# Antibody Fv variants against flagellar protein FlbD

The target is flagellar protein FlbD from Bacillaceae: MMELTKLNGRPFVLNTTLIEQVEAAPDTTITLLNGNKIVVRESISEVMDLAERFYRRTWIPASRKGENA

The starting Fv, numbered sequentially along each chain, is: VH: EVQLVESGGGLVQPGGSLKLSCAASGFTFSKYDMNWVRQAPGKGLEWVARIFPKEIDSDTYYADSVKDRFTISRDDSKNTAYLQMNNLKTEDTAVYYCARYPRSKYEKSSYWGQGTLVTVSS VL: QTVVTQEPSLTVSPGGTVTLTCGSSTGAVTDDDHANWVQQKPGQAPRGLIGSTSNRLSGTPARFSGSLLGGKAALTLSGVQPEDEAEYYCLLRDYGTYVFGGGTKLTVL

Structure prediction before any mutation:
């Protein structure tokens, strides 16, 4: 789960595992696995940081590829 | 060939209403956001309104100068965007353009219509 | 409300180089502002030149380049031609909205 901000400034929570892709168009647009799109205030790098924090909070053994714990 | 053609401009009295149309062709209209831009005589460009694609609930955004008086909308079945202008003021006198901006650094095109004149005069 | 600031006018000789700038009242202009540059000649509809800060659009001559310079968006014309005499507008993204600068009138003498 990650907290994001709609373009109008309202916060919402997104299930991080539903994200298919993130692009700037030019506003940051998140495409979900079901094809729906959500536009947010956060930059692509901010969305990536939030997604990374979610995956670190799931217990994942320290392993390959330099994952942050 | 991509074309944007505005229509519906004309002379209107202050306090009146007018609805502009932007007929689009040559691209998948339903996938693009659309913008209205105006230019008062002898003045610069002013962005007016933006509407997102249907897949983003056709969300709308407005310049402060027109908020609550103007409404942007779209009909994807007709490939047409609209600008409903209510409570018109003399300072709304302008040529109104519709435009499609490039969405990303990978898009190599933008498109502008030729404009439609709106004159708000007593 | 965000204010986008451009030089009101600039003059350049044919063959010369000129740089137009675009500043934002909210702070330094970055790639996240997705600066666009738009050209308008007298009596004509506007024409897009540059998108996403530096992306030259189809039909834009190679003498036009976009960049970030000193916390502003910049449009540089190298080897200016007489037909480049026009008004140039900068357009910045602002959370779902857009804001035009006041425009720069470029005179080629």
């Amino acid at each position: 789960m990650m907290e994001l901000t709609k373009l109008n400034g309202r916060p919402f929570v997104l299930n991080t595992t539903l994200i298919e892709q993130v692009e700037a168009a030019p506003d940051t647009t998140i495409t979900l696995l079901n094809g729906n799109k959500i536009v947010v205030r956060e930059s692509i790098s901010e969305v990536m940081d939030l997604a990374e924090r979610f995956y670190r909070r799931t217990w994942i053994p320290a392993s390959r590829k330099g994952e942050n714990a | 060939e991509v074309q944007l053609v505005e229509s519906g401009g004309g002379l209107v009295q202050p306090g009146g209403s007018l609805k502009l149309s932007c007929a689009a062709s040559g691209f998948t209209f339903s996938k693009y956001d659309m913008n209205w831009v105006r230019q008062a005589p002898g003045k610069g460009l002013e962005w007016v309104a933006r509407i997102f694609p249907k897949e983003i609930d056709s969300d709308t955004y407005y310049a402060d100068s027109v908020k609550d008086r103007f409404t942007i909308s779209r009909d994807d079945s007709k490939n047409t965007a609209y600008l409903q202008m209510n409570n018109l003021k003399t300072e709304d006198t302008a040529v109104y353009y519709c435009a499609r901006y490039p969405r990303s650094k990978y898009e190599k095109s933008s498109y502008w219509g030729q404009g439609t004149l709106v004159t708000v005069s007593s | 409300q965000t204010v986008v600031t451009q030089e009101p006018s600039l003059t350049v000789s044919p063959g010369g180089t000129v740089t137009l700038t675009c500043g934002s009242s909210t702070g330094a202009v970055t790639d996240d502002d997705h600066a666009n540059w738009v050209q308008q000649k007298p009596g004509q509809a506007p024409r897009g030149l540059i998108g996403s800060t530096s992306n030259r659009l189809s039909g834009t001559p190679a003498r036009f380049s976009g960049s970030l310079l000193g916390g502003k968006a910049a449009l540089t014309l190298s080897g200016v031609q007489p037909e480049d005499e026009a008004e140039y507008y900068c357009l910045l993204r602002d959370y779902g909205t857009y804001v035009f600068g006041g425009g720069t009138k470029l005179t080629v003498l």

All structures and outcomes here are computed predictions rather than measurements.

1. The first mutation is light p.Tyr95Gln, in CDR-L3, where the tyrosine rests against target Arg41. Introducing it keeps predicted affinity about the same, and the starting design remains the template. Glutamine still lies against Arg41 and adds a hydrogen bond, which may compensate for losing the ring.

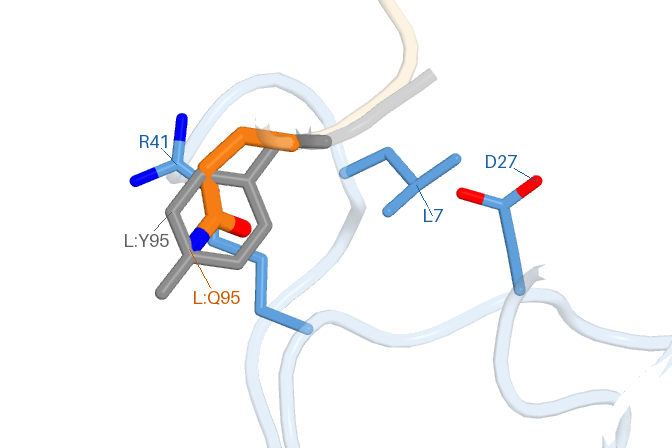
Light p.Tyr95Gln, with the old side chain in gray, the new one in orange, and target Leu7, Asp27 and Arg41 in blue. These views use one predicted model apiece and draw its polar contacts as dashes; only those that persist from model to model count as bonds in the text.

2. Heavy p.Ile56Leu alters a CDR-H2 residue lying against Lys37 and Val39, both strand residues of the target. Relative to the template, it raises predicted affinity and is carried forward. Leucine touches the same pair, while light Asp32 picks up a contact with target Ser43. Moving the branch one carbon outward may let the side chain settle better on the strand.

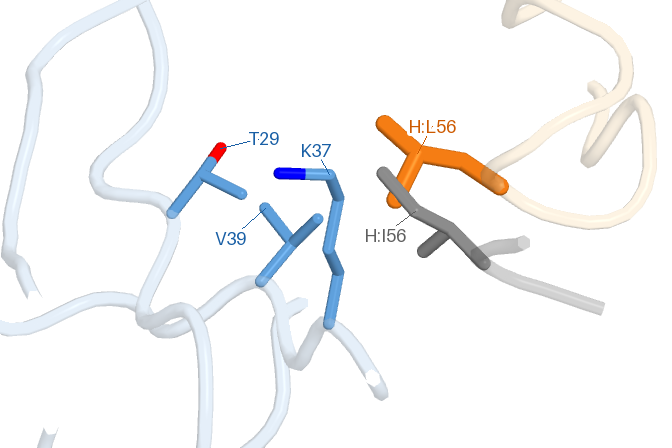
Heavy p.Ile56Leu with target Thr29, Lys37 and Val39.

3. This variant combines heavy p.Phe52Val/p.Leu56Phe with light p.Tyr95His. In the template, heavy Phe52 touches target Val39, heavy Leu56 touches target Lys37 and Val39, and light Tyr95 meets target Arg41. Predicted binding is severely impaired, so the template stands. No reliable pose emerges to inspect. Shrinking one CDR-H2 side chain while enlarging another could spoil the fit around Val39, but no single mutation can be blamed.

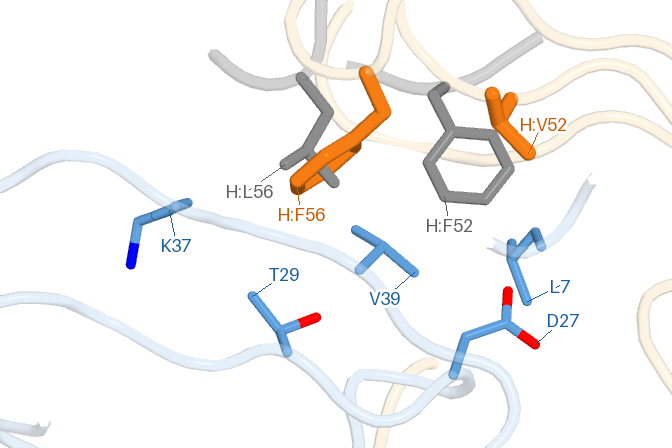
Heavy p.Phe52Val/p.Leu56Phe with target Leu7, Asp27, Thr29, Lys37 and Val39.

4. Light p.Tyr95Trp enlarges the aromatic group beside target Arg41. The modelled interaction is undermined, and tyrosine stays. Tryptophan still meets Arg41, but light Asp32 loses target Ser43. The bulkier indole may be harder to accommodate against this target loop.

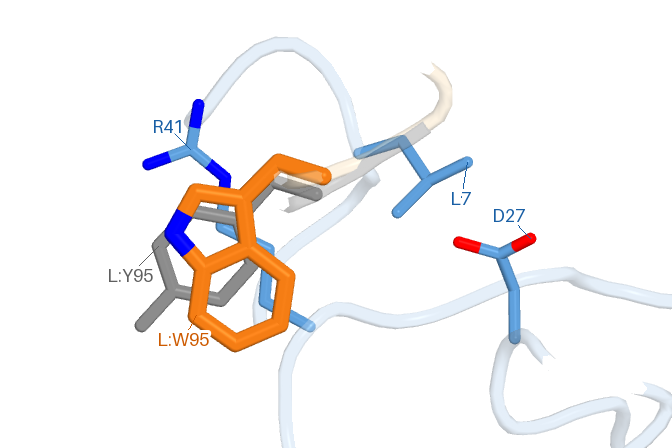
Light p.Tyr95Trp with target Leu7, Asp27 and Arg41.

5. Heavy p.Arg50Lys changes the CDR-H2 residue that forms a salt bridge with target Asp27. The variant's predicted affinity sinks below that of the template, which is retained. Lysine also makes the bridge, although light Asp32 parts from target Ser43. Charge alone seems insufficient: arginine's longer reach and flat guanidinium group probably suit this carboxylate better.

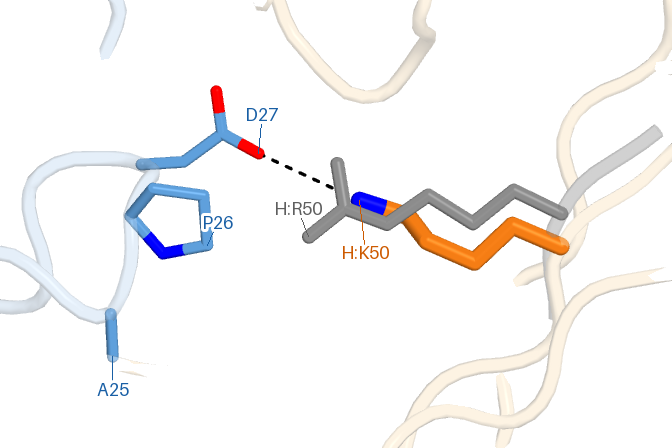
Heavy p.Arg50Lys with target Ala25, Pro26 and Asp27.

6. Light p.Tyr98Phe removes the hydroxyl from a CDR-L3 ring that only grazes target Pro26. The calculations indicate that this is about neutral for complex formation, so the template is unchanged. Phenylalanine makes fuller contact with Pro26, and the hydroxyl appears dispensable.

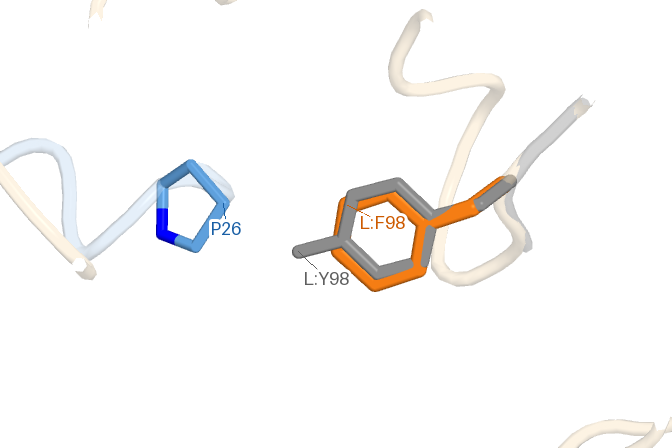
Light p.Tyr98Phe with target Pro26.

7. Heavy p.Phe52Lys replaces the ring on target Val39 with a flexible, positively charged side chain. Introducing it lowers predicted affinity, and it is set aside. Lysine leaves Val39 to form a salt bridge with target Asp27. That aspartate loses its hydrogen bond to the light Gly96 backbone and now lies near the similarly charged heavy Asp33; light Asp32 also loses target Ser43. The new bridge apparently cannot repay the lost packing and the rearrangement.

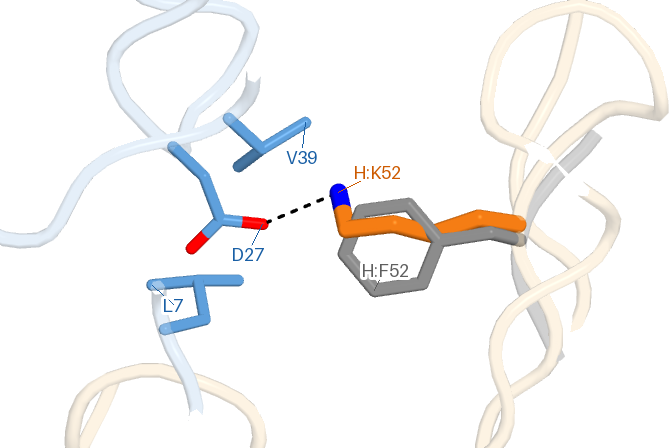
Heavy p.Phe52Lys with target Leu7, Asp27 and Val39.

8. Light p.Tyr98Leu puts an aliphatic side chain in place of the ring at the edge of target Pro26. With the template as baseline, predicted affinity falls sharply, and tyrosine is kept. The complex cannot be modelled with confidence. Since phenylalanine is tolerated, an aromatic ring here may support the shape of the binding site; its slight target contact hardly explains so large a loss.

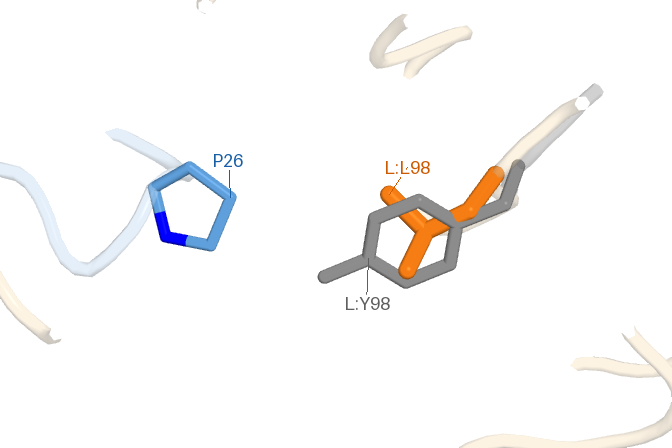
Light p.Tyr98Leu with target Pro26.

9. Heavy p.Lys105Glu comes together with light p.His34Asp/p.Tyr95Asp. Heavy Lys105, in CDR-H3, has no persistent target contact; light His34, in CDR-L1, touches target Pro26 and hydrogen bonds to its backbone; light Tyr95 meets target Arg41. Predicted binding is preserved, and the template stays. Heavy Glu105 likewise finds no steady partner, light Asp34 keeps only the packing, and light Asp95 adds a salt bridge to its Arg41 contact. Light Gly96 loses its bond to target Asp27. Gains and losses may cancel, though their shares cannot be separated.

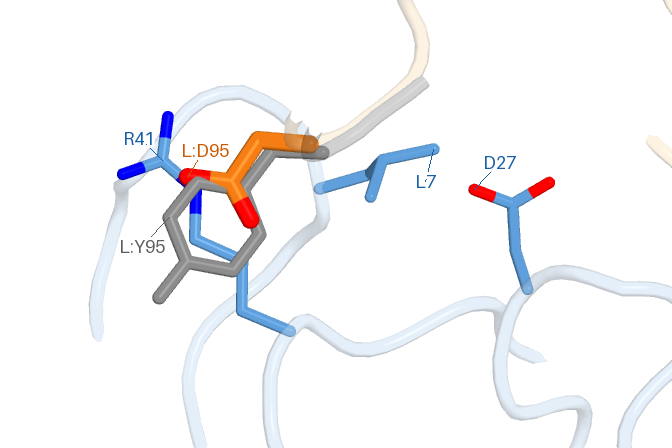
Light p.Tyr95Asp with target Leu7, Asp27 and Arg41.

10. Heavy p.Leu56Met lengthens the side chain lying on target Lys37 and Val39. The mutation weakens the modelled interaction, so leucine remains. Methionine keeps both contacts and reaches target Thr29, while light Asp32 loses target Ser43. Despite touching more residues, the flexible chain probably fits less snugly or costs more to order.

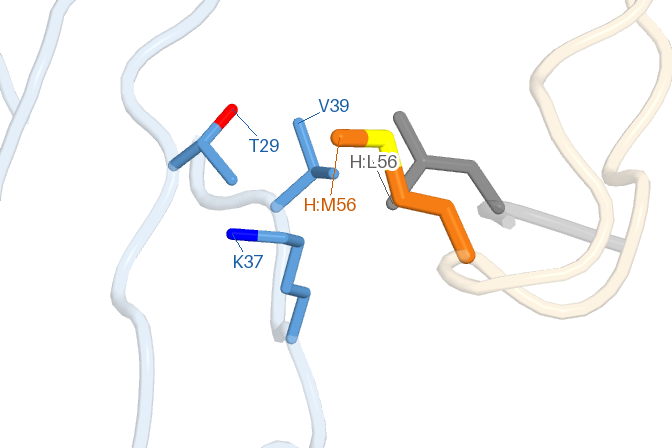
Heavy p.Leu56Met with target Thr29, Lys37 and Val39.

11. Light p.Arg93Gly removes a CDR-L3 side chain that lies across target Pro26 and Asp27 and forms a salt bridge with the latter. Expected affinity drops below the template's, and the mutation is not kept. Glycine makes no lasting target contact. Lost packing, lost charge pairing and a more flexible loop could all contribute.

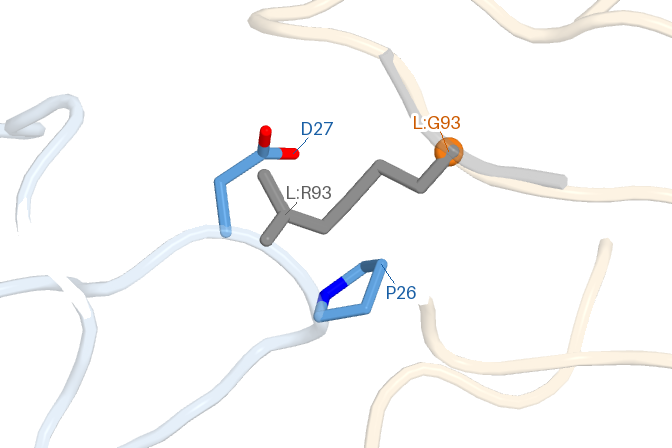
Light p.Arg93Gly with target Pro26 and Asp27.

12. Light p.Tyr95Phe takes the hydroxyl off the ring against target Arg41. The calculations show little effect on complex formation, leaving the template in place. Phenylalanine keeps the Arg41 contact, suggesting that the hydroxyl adds little. Light Asp32 loses target Ser43 here too, so that contact alone is unlikely to explain the earlier outcomes.

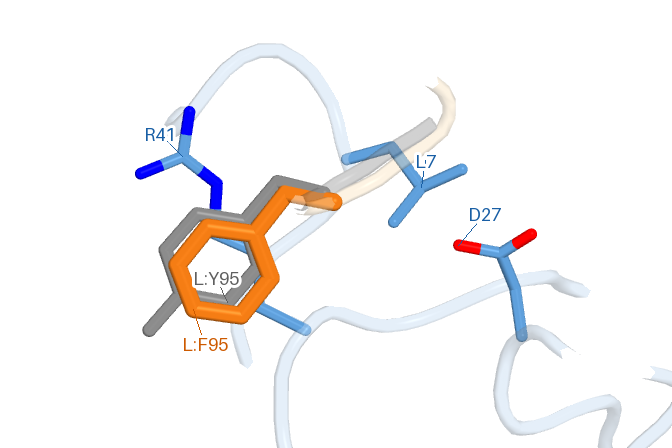
Light p.Tyr95Phe with target Leu7, Asp27 and Arg41.

13. Heavy p.Phe52His is joined by light p.His34Met/p.Arg93Leu. The old residues supply, respectively, packing on target Val39, packing and a backbone hydrogen bond at target Pro26, and contact with Pro26 and Asp27 that includes a salt bridge. Introducing all three raises predicted affinity, and this variant becomes the template. Each replacement keeps its predecessor's packing partners, but the hydrogen bond and bridge disappear. Heavy Arg103 also leaves target Ala25, and heavy Asp33 sits near the like charge of target Asp27. These contacts do not explain the gain. Burying less charge around the target loop might help, but no individual mutation can take the credit.

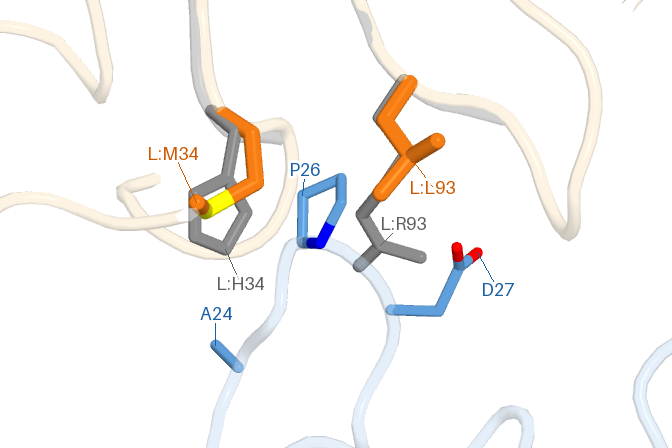
Light p.His34Met/p.Arg93Leu with target Ala24, Pro26 and Asp27.

14. Light p.Met34Asn puts a short amide where methionine touches target Pro26. Against the template, it raises predicted affinity and is carried forward. Asparagine touches Pro26 too, with no new hydrogen bond to account for the improvement. A compact polar group may simply sit more comfortably beside this loop.

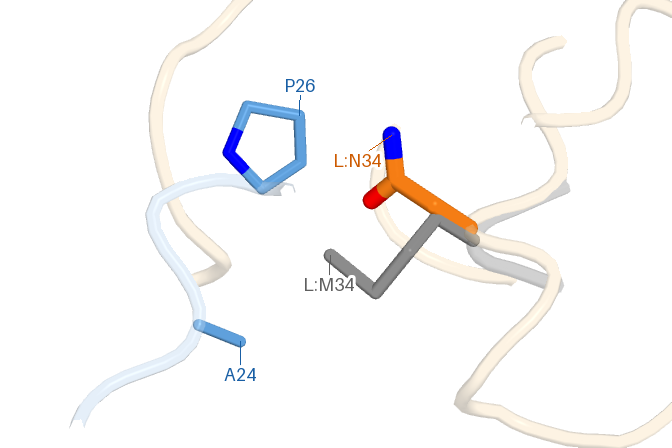
Light p.Met34Asn with target Ala24 and Pro26.

15. Heavy p.Arg50His replaces the arginine paired with target Asp27. Predicted binding is greatly impaired, and the template stands. Histidine has no stable target contact, and heavy Asp33 is no longer near Asp27. Shorter and mostly uncharged, histidine probably cannot replace the template's only salt bridge to that aspartate, and any relief of repulsion seems too small to compensate.

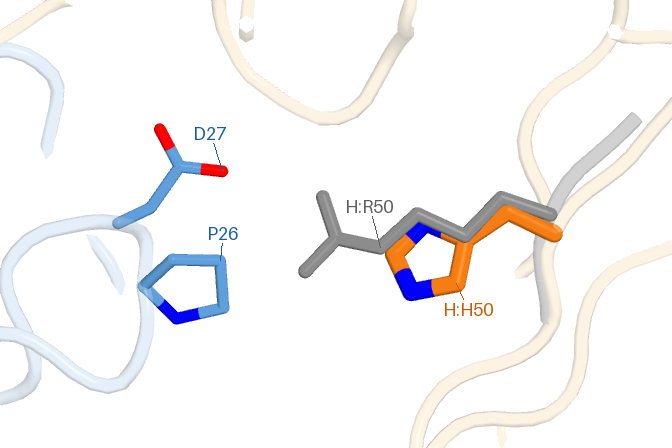
Heavy p.Arg50His with target Pro26 and Asp27.

The best design overall is variant 14, predicted to bind far better than the start. It carries heavy p.Phe52His/p.Ile56Leu and light p.His34Asn/p.Arg93Leu: VH: EVQLVESGGGLVQPGGSLKLSCAASGFTFSKYDMNWVRQAPGKGLEWVARIHPKELDSDTYYADSVKDRFTISRDDSKNTAYLQMNNLKTEDTAVYYCARYPRSKYEKSSYWGQGTLVTVSS VL: QTVVTQEPSLTVSPGGTVTLTCGSSTGAVTDDDNANWVQQKPGQAPRGLIGSTSNRLSGTPARFSGSLLGGKAALTLSGVQPEDEAEYYCLLLDYGTYVFGGGTKLTVL

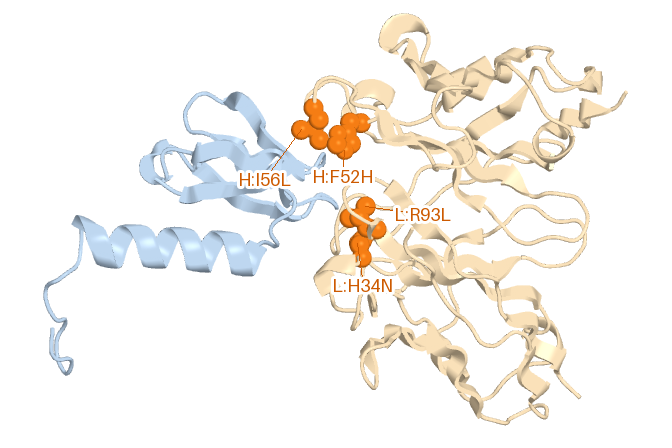
The final complex, with the target in pale blue, the binder in pale orange and side chains that differ from the start as orange spheres.

Against FlbD, the predictions favor a binder that holds both the Pro26–Asp27 loop and the strand bearing Lys37 and Val39. At the loop, they favor arginine at heavy 50, paired with target Asp27, which also accepts a backbone hydrogen bond from light Gly96. Around target Pro26, they prefer asparagine to methionine at light 34, a substantial side chain at light 93 and an aromatic ring at light 98. On the strand, they favor leucine at heavy 56 and a ring at heavy 52, although heavy His52 and light Leu93 are supported only as part of a combination. Heavy Glu55 and Tyr61 touch target Lys37 and Leu7, respectively, but remain untested. Light 95, beside target Arg41, accepts tyrosine, phenylalanine or glutamine.

The predictions argue against lysine or histidine at heavy 50, lysine at heavy 52, methionine at heavy 56, glycine at light 93, tryptophan at light 95 and leucine at light 98. With heavy Arg50 in place, side-chain fit appears to matter more than additional polar contacts.